Researcher: The surface this nanobody covers on ribonuclease P protein component spans helices, strands and a loop, mixing lysines and arginines with aromatic and aliphatic side chains.

The target sequence is: MKKFVSLKKNSDFRNVYRFGVSAANRYLVLYKFPNKGLGRRFGFSISKKVGKAVCRNRLRRILKELCRFHLDRFSDDCDFVFIVRQTSSDQDFHQMEKHMWHVWGKLNKQEKN

The starting binder, numbered sequentially rather than by an antibody scheme, is: EVQLVESGGGVVQPGGSLRLSCAASGFTIIIYDMYWYRQAAGIERELIASIDFDGNTKYVDSVKGRFTISRDNSENTMYLQMNSLRAEDTGLYYCASKNHLLGDGSDTEEYWGQGTLVTVSS

This is the structural model for those sequences.
């Protein structure tokens, strides 16, 4: 049974940013870093400049729900971190879904080997 | 290893120009806010310009209109174009990178360069 697991530790985020591969679009940056057998883990970083806490929590919930629903589309034993850019502050669920798949597609295209 | 390395400092006459570079290694600057600080002898280090990862810039009044901060994410490098230099601009110039994205975006980590010396002398 596959479970949705959140990244919590600053050290885990730091490792993803330092050693992971990434892709970006206007709204999101997505990092991917192979972990050593820890399953799929997800982090969502949204700086305070994106908006107030209500806005940041809404965007975080949208992305969590999308990842949870589509868990099988993300490689096993990898840490994934989404970084939400300031341009996302006024985007709704459908808009964020499109942006997520676009950046996900960019990341997977550059890793196609 | 994470490094920021400044270059482009030197000796210039008043009214002259210099372009400083801050090259990053061990991380990509695309998600980082980037900063230039300067330190004159006997004074605390002061922030003079910033550029966030979306490209928004800010300047202190003493350099506004004379200095331009920019970033080139593809070269992993930040720049400071300094025009109309004055004797008061003499000092050690540091770049800094701040990561505001640790955890849920509430924590901060900083990286600092070693500095490049700018001397404006007649």
């Amino acid at each position: 049974m596959k479970k949705f697991v959140s990244l919590k530790k600053n050290s885990d985020f730091r490792n993803v940013y330092r050693f992971g591969v990434s892709a970006a679009n206007r709204y999101l940056v997505l990092y991917k870093f192979p972990n050593k057998g820890l399953g799929r883990r997800f982090g969502f970083s949204i700086s305070k400049k994106v908006g107030k806490a209500v806005c940041r929590n809404r965007l975080r919930r949208i992305l969590k729900e999308l990842c949870r629903f589509h868990l099988d589309r993300f490689s096993d034993d990898c840490d994934f971190v989404f970084i939400v850019r300031q341009t996302s502050s006024d985007q709704d669920f459908h808009q964020m879904e499109k942006h997520m798949w676009h950046v996900w597609g960019k990341l997977n295209k550059q890793e196609k080997n | 290893e994470v490094q920021l390395v400044e270059s482009g400092g030197g000796v210039v006459q008043p009214g002259g120009s210099l372009r400083l570079s801050c090259a990053a290694s061990g991380f990509t600057i695309i998600i980082y806010d980037m900063y230039w600080y300067r330190q004159a002898a006997g004074i605390e280090r002061e922030l003079i310009a910033s550029i966030d990862f979306d490209g928004n810039t800010k300047y202190v009044d003493s350099v506004k209109g004379r200095f331009t901060i920019s970033r080139d994410n593809s070269e992993n490098t930040m720049y400071l174009q300094m025009n109309s230099l004055r004797a008061e601009d003499t000092g050690l110039y540091y770049c800094a990178s701040k990561n505001h994205l640790l955890g849920d975006g509430s924590d901060t980590e900083e990286y600092w360069g070693q500095g490049t010396l700018v001397t404006v002398s007649s």

How do they fit together?

Modeller: The binder's Ile31, in CDR1, rests against target Tyr17, Tyr31 and Ile83. Binder Asp33 and Asp52 pair with target Lys49, and binder Asp54 with target Arg85. CDR3 reaches from the helix bearing target Asn10 and Arg14 to the strand bearing Ser45. All structures and binding effects here are computed, and would take experiments to confirm.

Researcher: What is the expected binding outcome of Asn56Tyr in CDR2?

Modeller: Probably unchanged binding, so the starting design remains the running best. Asparagine only grazes target Gln86, whereas tyrosine lies against it, apparently to little benefit.

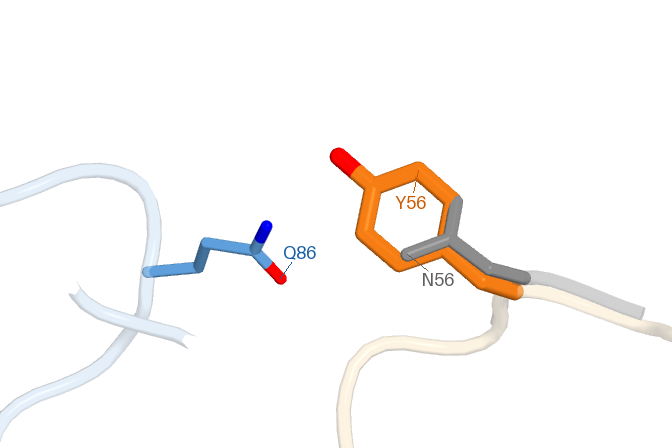
Asn56Tyr is shown with the old side chain gray, the new one orange and target Gln86 blue. These views use one predicted model apiece and draw its polar contacts as dashes; the description keeps to bonds found in a majority of the models.

Researcher: How does Phe53Met in CDR2 alter recognition of the target?

Modeller: Predicted recognition improves, and this mutant becomes the running best. Phenylalanine skims target Ile83 and Arg85, while methionine settles onto Ile83, perhaps because a flexible chain fits better than a rigid ring. Elsewhere, target Arg14 switches its salt bridge from binder Glu109 to Asp107.

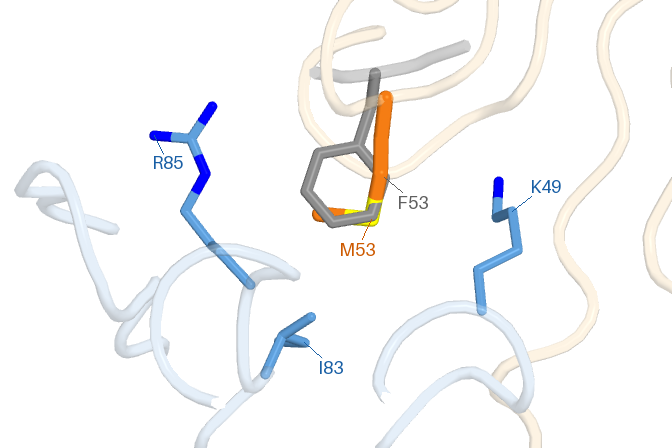
Phe53Met is shown with target Lys49, Ile83 and Arg85.

Researcher: In which direction does Leu102Thr in CDR3 push binding?

Modeller: Predicted binding stays about level, so the substitution is not kept. Leucine lies against target Asn10, Phe13, Arg14 and Tyr17. Threonine instead hydrogen-bonds to the backbone of target Ile46 and meets Lys48, seemingly an even trade.

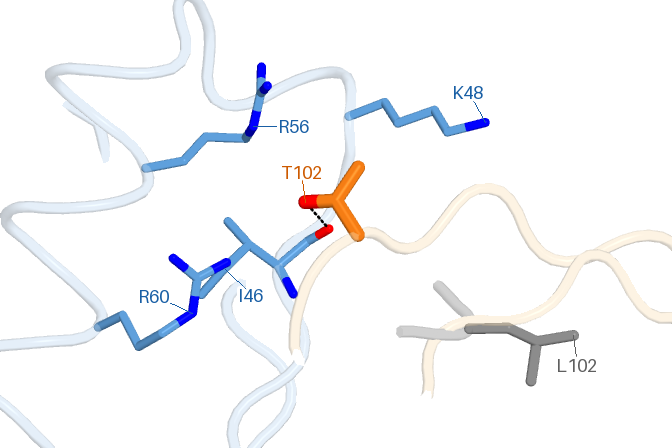
Leu102Thr is shown with target Ile46, Lys48, Arg56 and Arg60, the old binder laid onto the new pose.

Researcher: If we combine Asn56His with Asn99Leu, Leu102Thr and Thr108Gln in CDR3, do we lose affinity?

Modeller: No, we are predicted to gain it, and all four enter the running best. The pose shifts, and Thr102 keeps only target Phe13 of leucine's partners while making backbone hydrogen bonds to Ser45 and Ile46. Leu99 meets target Tyr17 as asparagine did, but with a more nonpolar surface. His56 loses a hydrogen bond to target Gln86, and binder position 108 has no steady contact either way. No single substitution can take the credit.

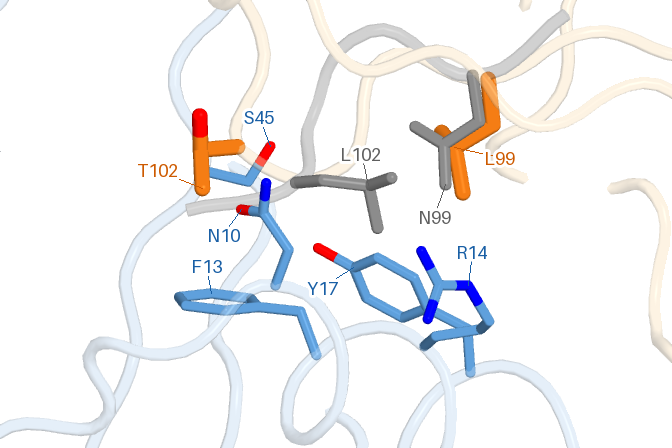
Leu102Thr and Asn99Leu are shown with target Asn10, Phe13, Arg14, Tyr17 and Ser45.

Researcher: What is the net effect of giving the running best Ile31Tyr?

Modeller: A large predicted loss in binding, so isoleucine stays. It nestles among target Tyr17, Val29, Tyr31 and Ile83, whereas the mutant cannot be placed reliably. The tyrosine ring may be too bulky for that hydrophobic patch.

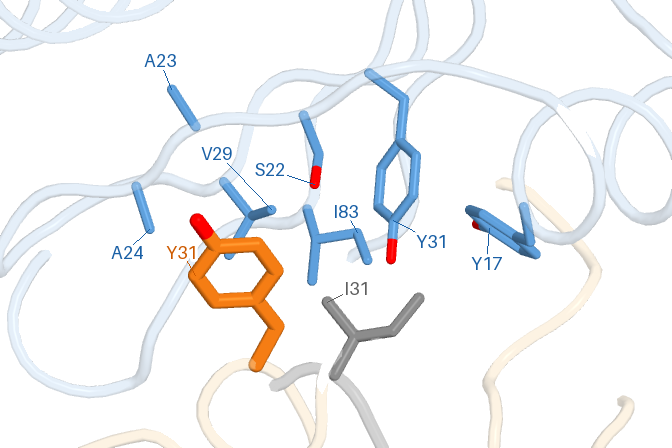
Binder Ile31Tyr is shown with target Tyr17, Val29, Tyr31 and Ile83.

Researcher: Briefly: His56Thr, plus Gly103Ala, Asp107Tyr and Glu109Tyr in CDR3, and binding?

Modeller: They greatly impair predicted binding and are dropped. The tyrosines lie along the target helix, but Asp107's hydrogen bond to target Asn10 and Glu109's salt bridge to target Arg14 are gone. Ala103 lacks glycine's backbone bond to target Ser45, and Thr56 loses a faint contact with target Gln86. Removing two acids from a basic surface plausibly hurts, though the effects cannot be separated.

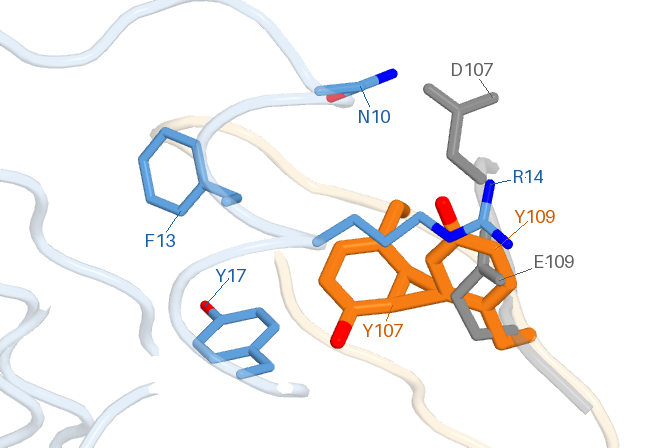
Asp107Tyr and Glu109Tyr are shown with target Asn10, Phe13, Arg14 and Tyr17.

Researcher: What binding outcome is expected from Thr102Ser?

Modeller: Probably diminished binding, so threonine stays. Serine only brushes target Asn10 and Phe13, without the backbone bonds to Ser45 and Ile46. Threonine's extra methyl may supply packing, as leucine's side chain could, and help shape the loop.

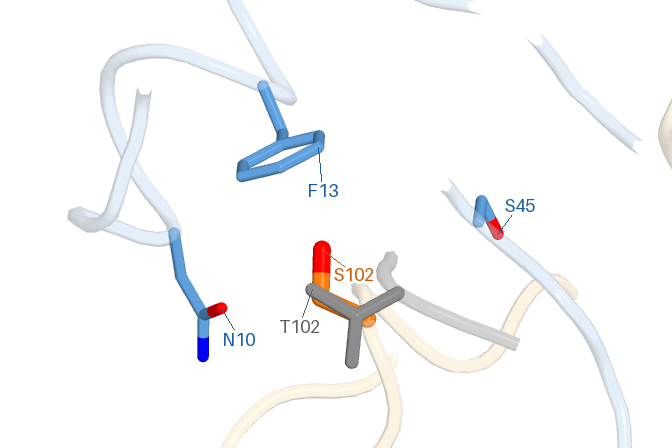
Thr102Ser is shown with target Asn10, Phe13 and Ser45.

Researcher: How do Met53Glu and Asp107Thr together alter recognition?

Modeller: Modelled recognition worsens, and neither is kept. Glu53 gains a salt bridge to target Arg85 and a hydrogen bond to Gln86, but gives up methionine's packing against Ile83. Thr107 loses the hold on target Asn10. Binder Ile31 also parts from target Tyr17 and Tyr31, and binder Asp52 from target Lys49. The new charge pair apparently cannot cover these losses.

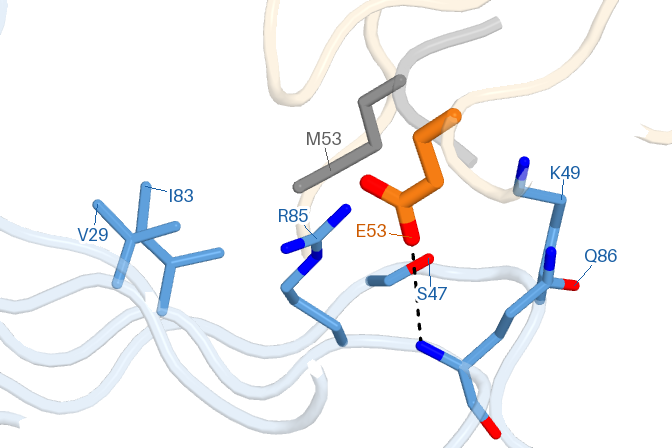
Met53Glu is shown with target Lys49, Ile83, Arg85 and Gln86.

Researcher: Which way do His56Asn, Leu101Phe, Thr102Leu and Asp104Glu push binding?

Modeller: Downward, by prediction, so the running best stands. In CDR3, Leu101 lies along target Asn10, Arg14 and Tyr17, whereas phenylalanine sits against Ser45, Ser47 and Ile83. Leu102 meets the target helix but lacks threonine's backbone bonds. Glu104 pairs with target Arg60 instead of Arg56, and Asn56 regains its bond to target Gln86. The rearranged CDR3 may be the cost.

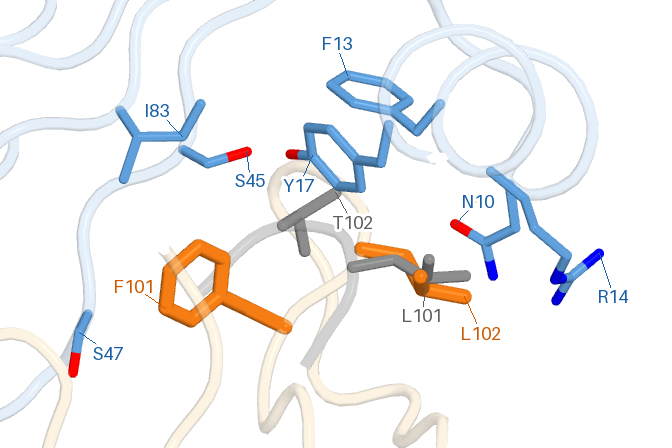
Leu101Phe and Thr102Leu are shown with target Asn10, Tyr17, Ser45, Ser47 and Ile83.

Researcher: If we make Thr102Tyr and Gly103Pro, do we lose affinity?

Modeller: Yes, computed affinity falls, and both are dropped. In a shifted pose, both new residues press against target Asn10 and Phe13, but the old backbone bonds from these positions to Ser45 and Ile46 vanish. So does binder Glu109's salt bridge to target Arg14. Proline has no amide hydrogen and restricts the backbone, which may suit this loop poorly.

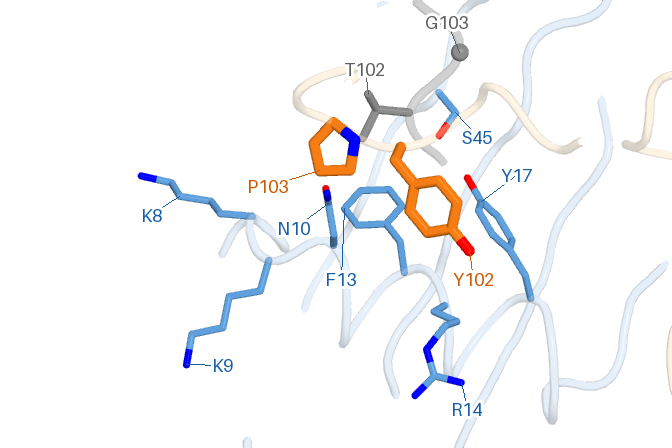
Thr102Tyr and Gly103Pro are shown with target Asn10, Phe13, Arg14, Tyr17 and Ser45.

Researcher: What is the net effect of Ile31Leu, Leu99Phe, Thr102Ser and Gly103Asn?

Modeller: A large net loss in predicted binding, so none is kept. The old residues engage the target's hydrophobic patch, Phe13, Ser45 and Ile46, but the mutant has no trustworthy pose to compare. Thr102Ser is unfavorable alone, and the others' shares are unknown.

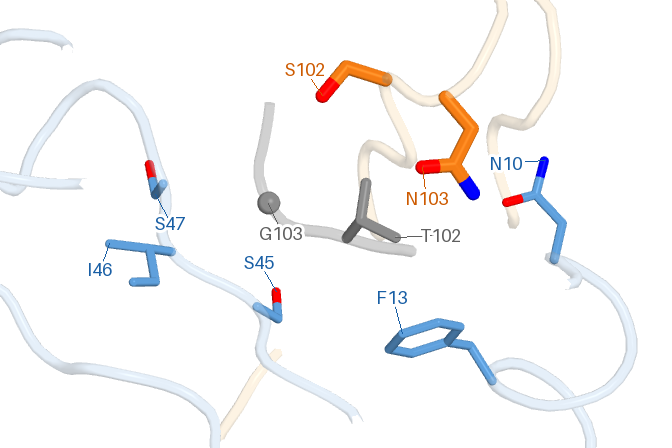
Gly103Asn and Thr102Ser are shown with target Phe13, Ser45 and Ile46, the mutant laid onto the earlier pose.

Researcher: Briefly: Thr28Ser in CDR1 with Ser106Gly in CDR3, and binding?

Modeller: The pair improves predicted binding and joins the running best. Ser28 trades threonine's hydrogen bond to target Tyr31 for glancing contact with Tyr17 and Tyr31. Gly106 just reaches target Ser45, where serine had no steady partner. These contacts do not explain the gain.

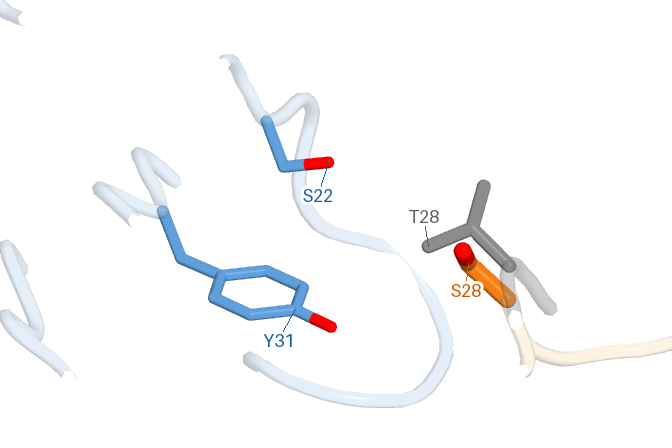
Thr28Ser is shown with target Ser22 and Tyr31.

Researcher: What is the expected outcome of His100Arg in CDR3?

Modeller: Probably improved binding, making this mutant the running best. Histidine's backbone bond to target Lys48 is lost, and arginine merely grazes Ser45. However, binder Asp104 gains a backbone bond to target Ile46 and settles against Lys48 and Arg56, so the benefit may be indirect.

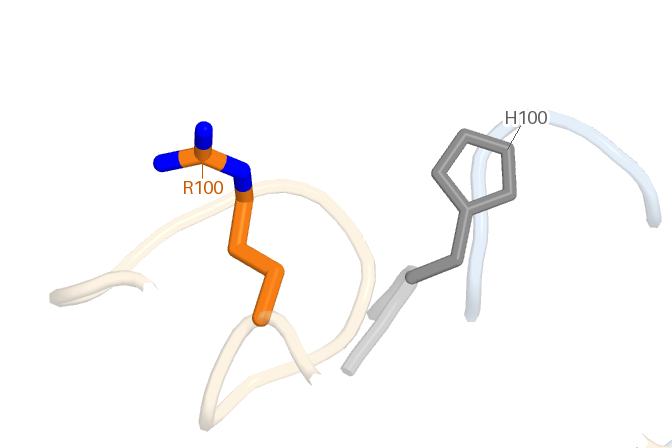
His100Arg is shown with the old binder laid onto the new pose and no target residue close enough to draw.

Researcher: How does Ile31Tyr alter recognition in this background?

Modeller: Predicted recognition worsens sharply, and isoleucine is retained. Its fit against target Tyr17, Val29, Tyr31 and Ile83 again gives way to an uncertain pose, suggesting that the intervening substitutions make no room for a ring.

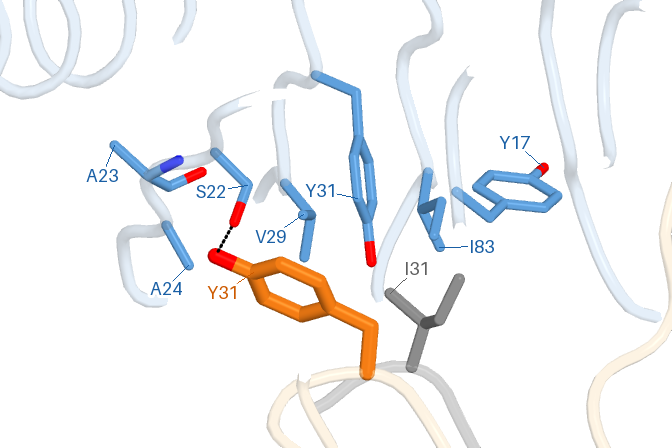
Binder Ile31Tyr is shown with target Tyr17, Ala24, Val29, Tyr31 and Ile83.

Researcher: In which direction do Phe27Gln and Ile31Met in CDR1 push binding?

Modeller: Steeply downward in the predictions, so both are dropped. Gln27 lies against target Tyr17 and Arg18, where phenylalanine hardly reached Arg18, but binder Val2 loses its contact with that arginine. Met31 keeps isoleucine's partners except target Val29. Isoleucine's branched shape may matter, though this pair does not isolate it.

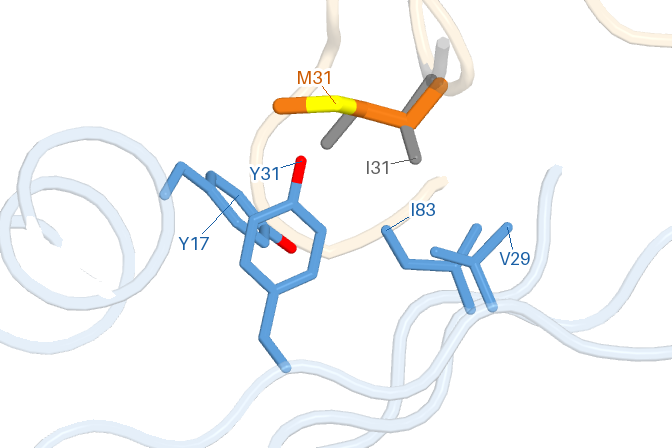
Ile31Met is shown with target Tyr17, Val29, Tyr31 and Ile83.

Researcher: If we make Asp107Ser, do we lose affinity?

Modeller: Yes, predicted affinity falls, so aspartate stays. It hydrogen-bonds to target Asn10 and forms a salt bridge with Arg14, while the shorter, neutral serine only skims Arg14. Binder Asp54 and His56 also lose hydrogen bonds to target Gln86. The carboxylate probably helps anchor CDR3 to the helix.

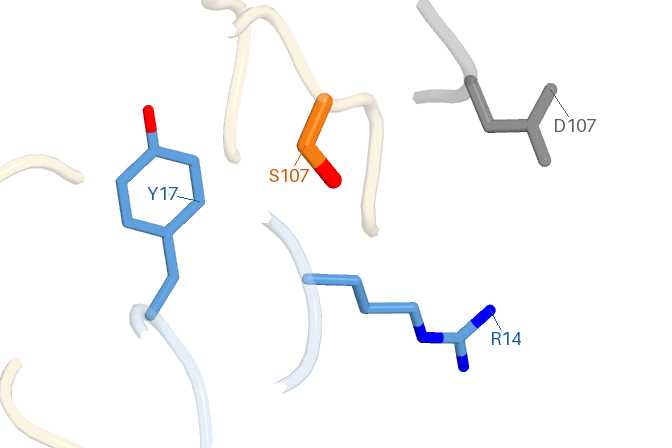
Asp107Ser is shown with target Arg14 and Tyr17, the old binder laid onto the new pose.

Researcher: What is the net effect of Asp54Ser in CDR2 with Leu101Phe?

Modeller: A large loss in modelled binding, and neither is kept. Asp54 pairs with target Arg85 and bonds to the Gln86 backbone, while Leu101 lies along the target helix. The mutant has no dependable pose, so lost charge and added bulk are only possible causes.

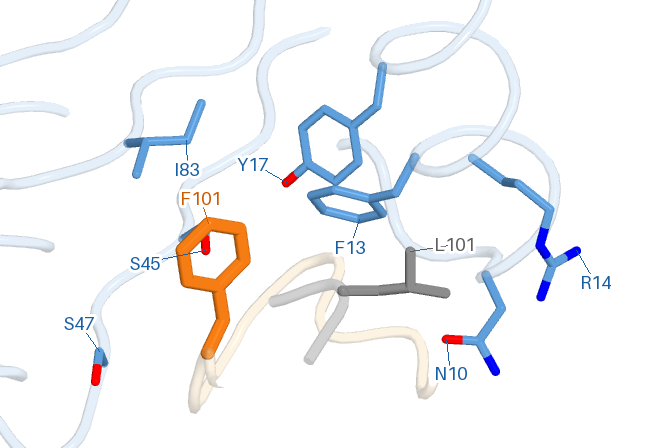
Leu101Phe is shown with target Asn10, Arg14, Tyr17 and Ile83, the mutant laid onto the earlier pose.

Researcher: Which design is best overall?

Modeller: The one carrying Thr28Ser, Phe53Met, Asn56His, Asn99Leu, His100Arg, Leu102Thr, Ser106Gly and Thr108Gln. It is predicted to bind far better than the start, with a confidently modelled interface.

Its sequence is: EVQLVESGGGVVQPGGSLRLSCAASGFSIIIYDMYWYRQAAGIERELIASIDMDGHTKYVDSVKGRFTISRDNSENTMYLQMNSLRAEDTGLYYCASKLRLTGDGGDQEEYWGQGTLVTVSS

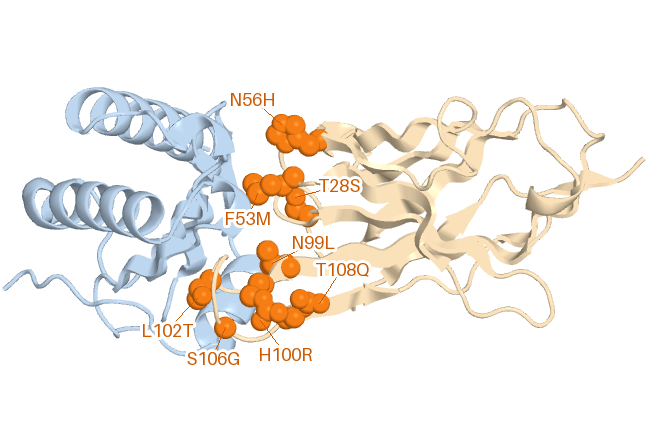
The final complex is shown with the target pale blue, the binder pale orange and side chains that differ from the start as orange spheres.

Researcher: What does this target want from a binder?

Modeller: The predictions favor aliphatic side chains at the centre: binder Ile31 on target Tyr17, Val29, Tyr31 and Ile83, binder Met53 on target Ile83, and binder Leu99 and Leu101 on target Tyr17. They also favor Thr102 and Gly103 in CDR3, whose backbones bond to target Ile46 and Ser45.

Around these, they favor binder acids facing the target's basic residues: Asp33 and Asp52 to Lys49, Asp54 to Arg85, Asp104 to Arg56 and Arg60, and Asp107 and Glu109 to Arg14. Of those acids, only Asp107 is tested alone.

They argue against tyrosine at binder position 31 and serine at 102 or 107. With less certainty, because the substitutions come in groups, they also disfavor other replacements for Ile31, glutamate at 53, phenylalanine at 101, anything larger than glycine at 103, and removing the acids at 54 or 109.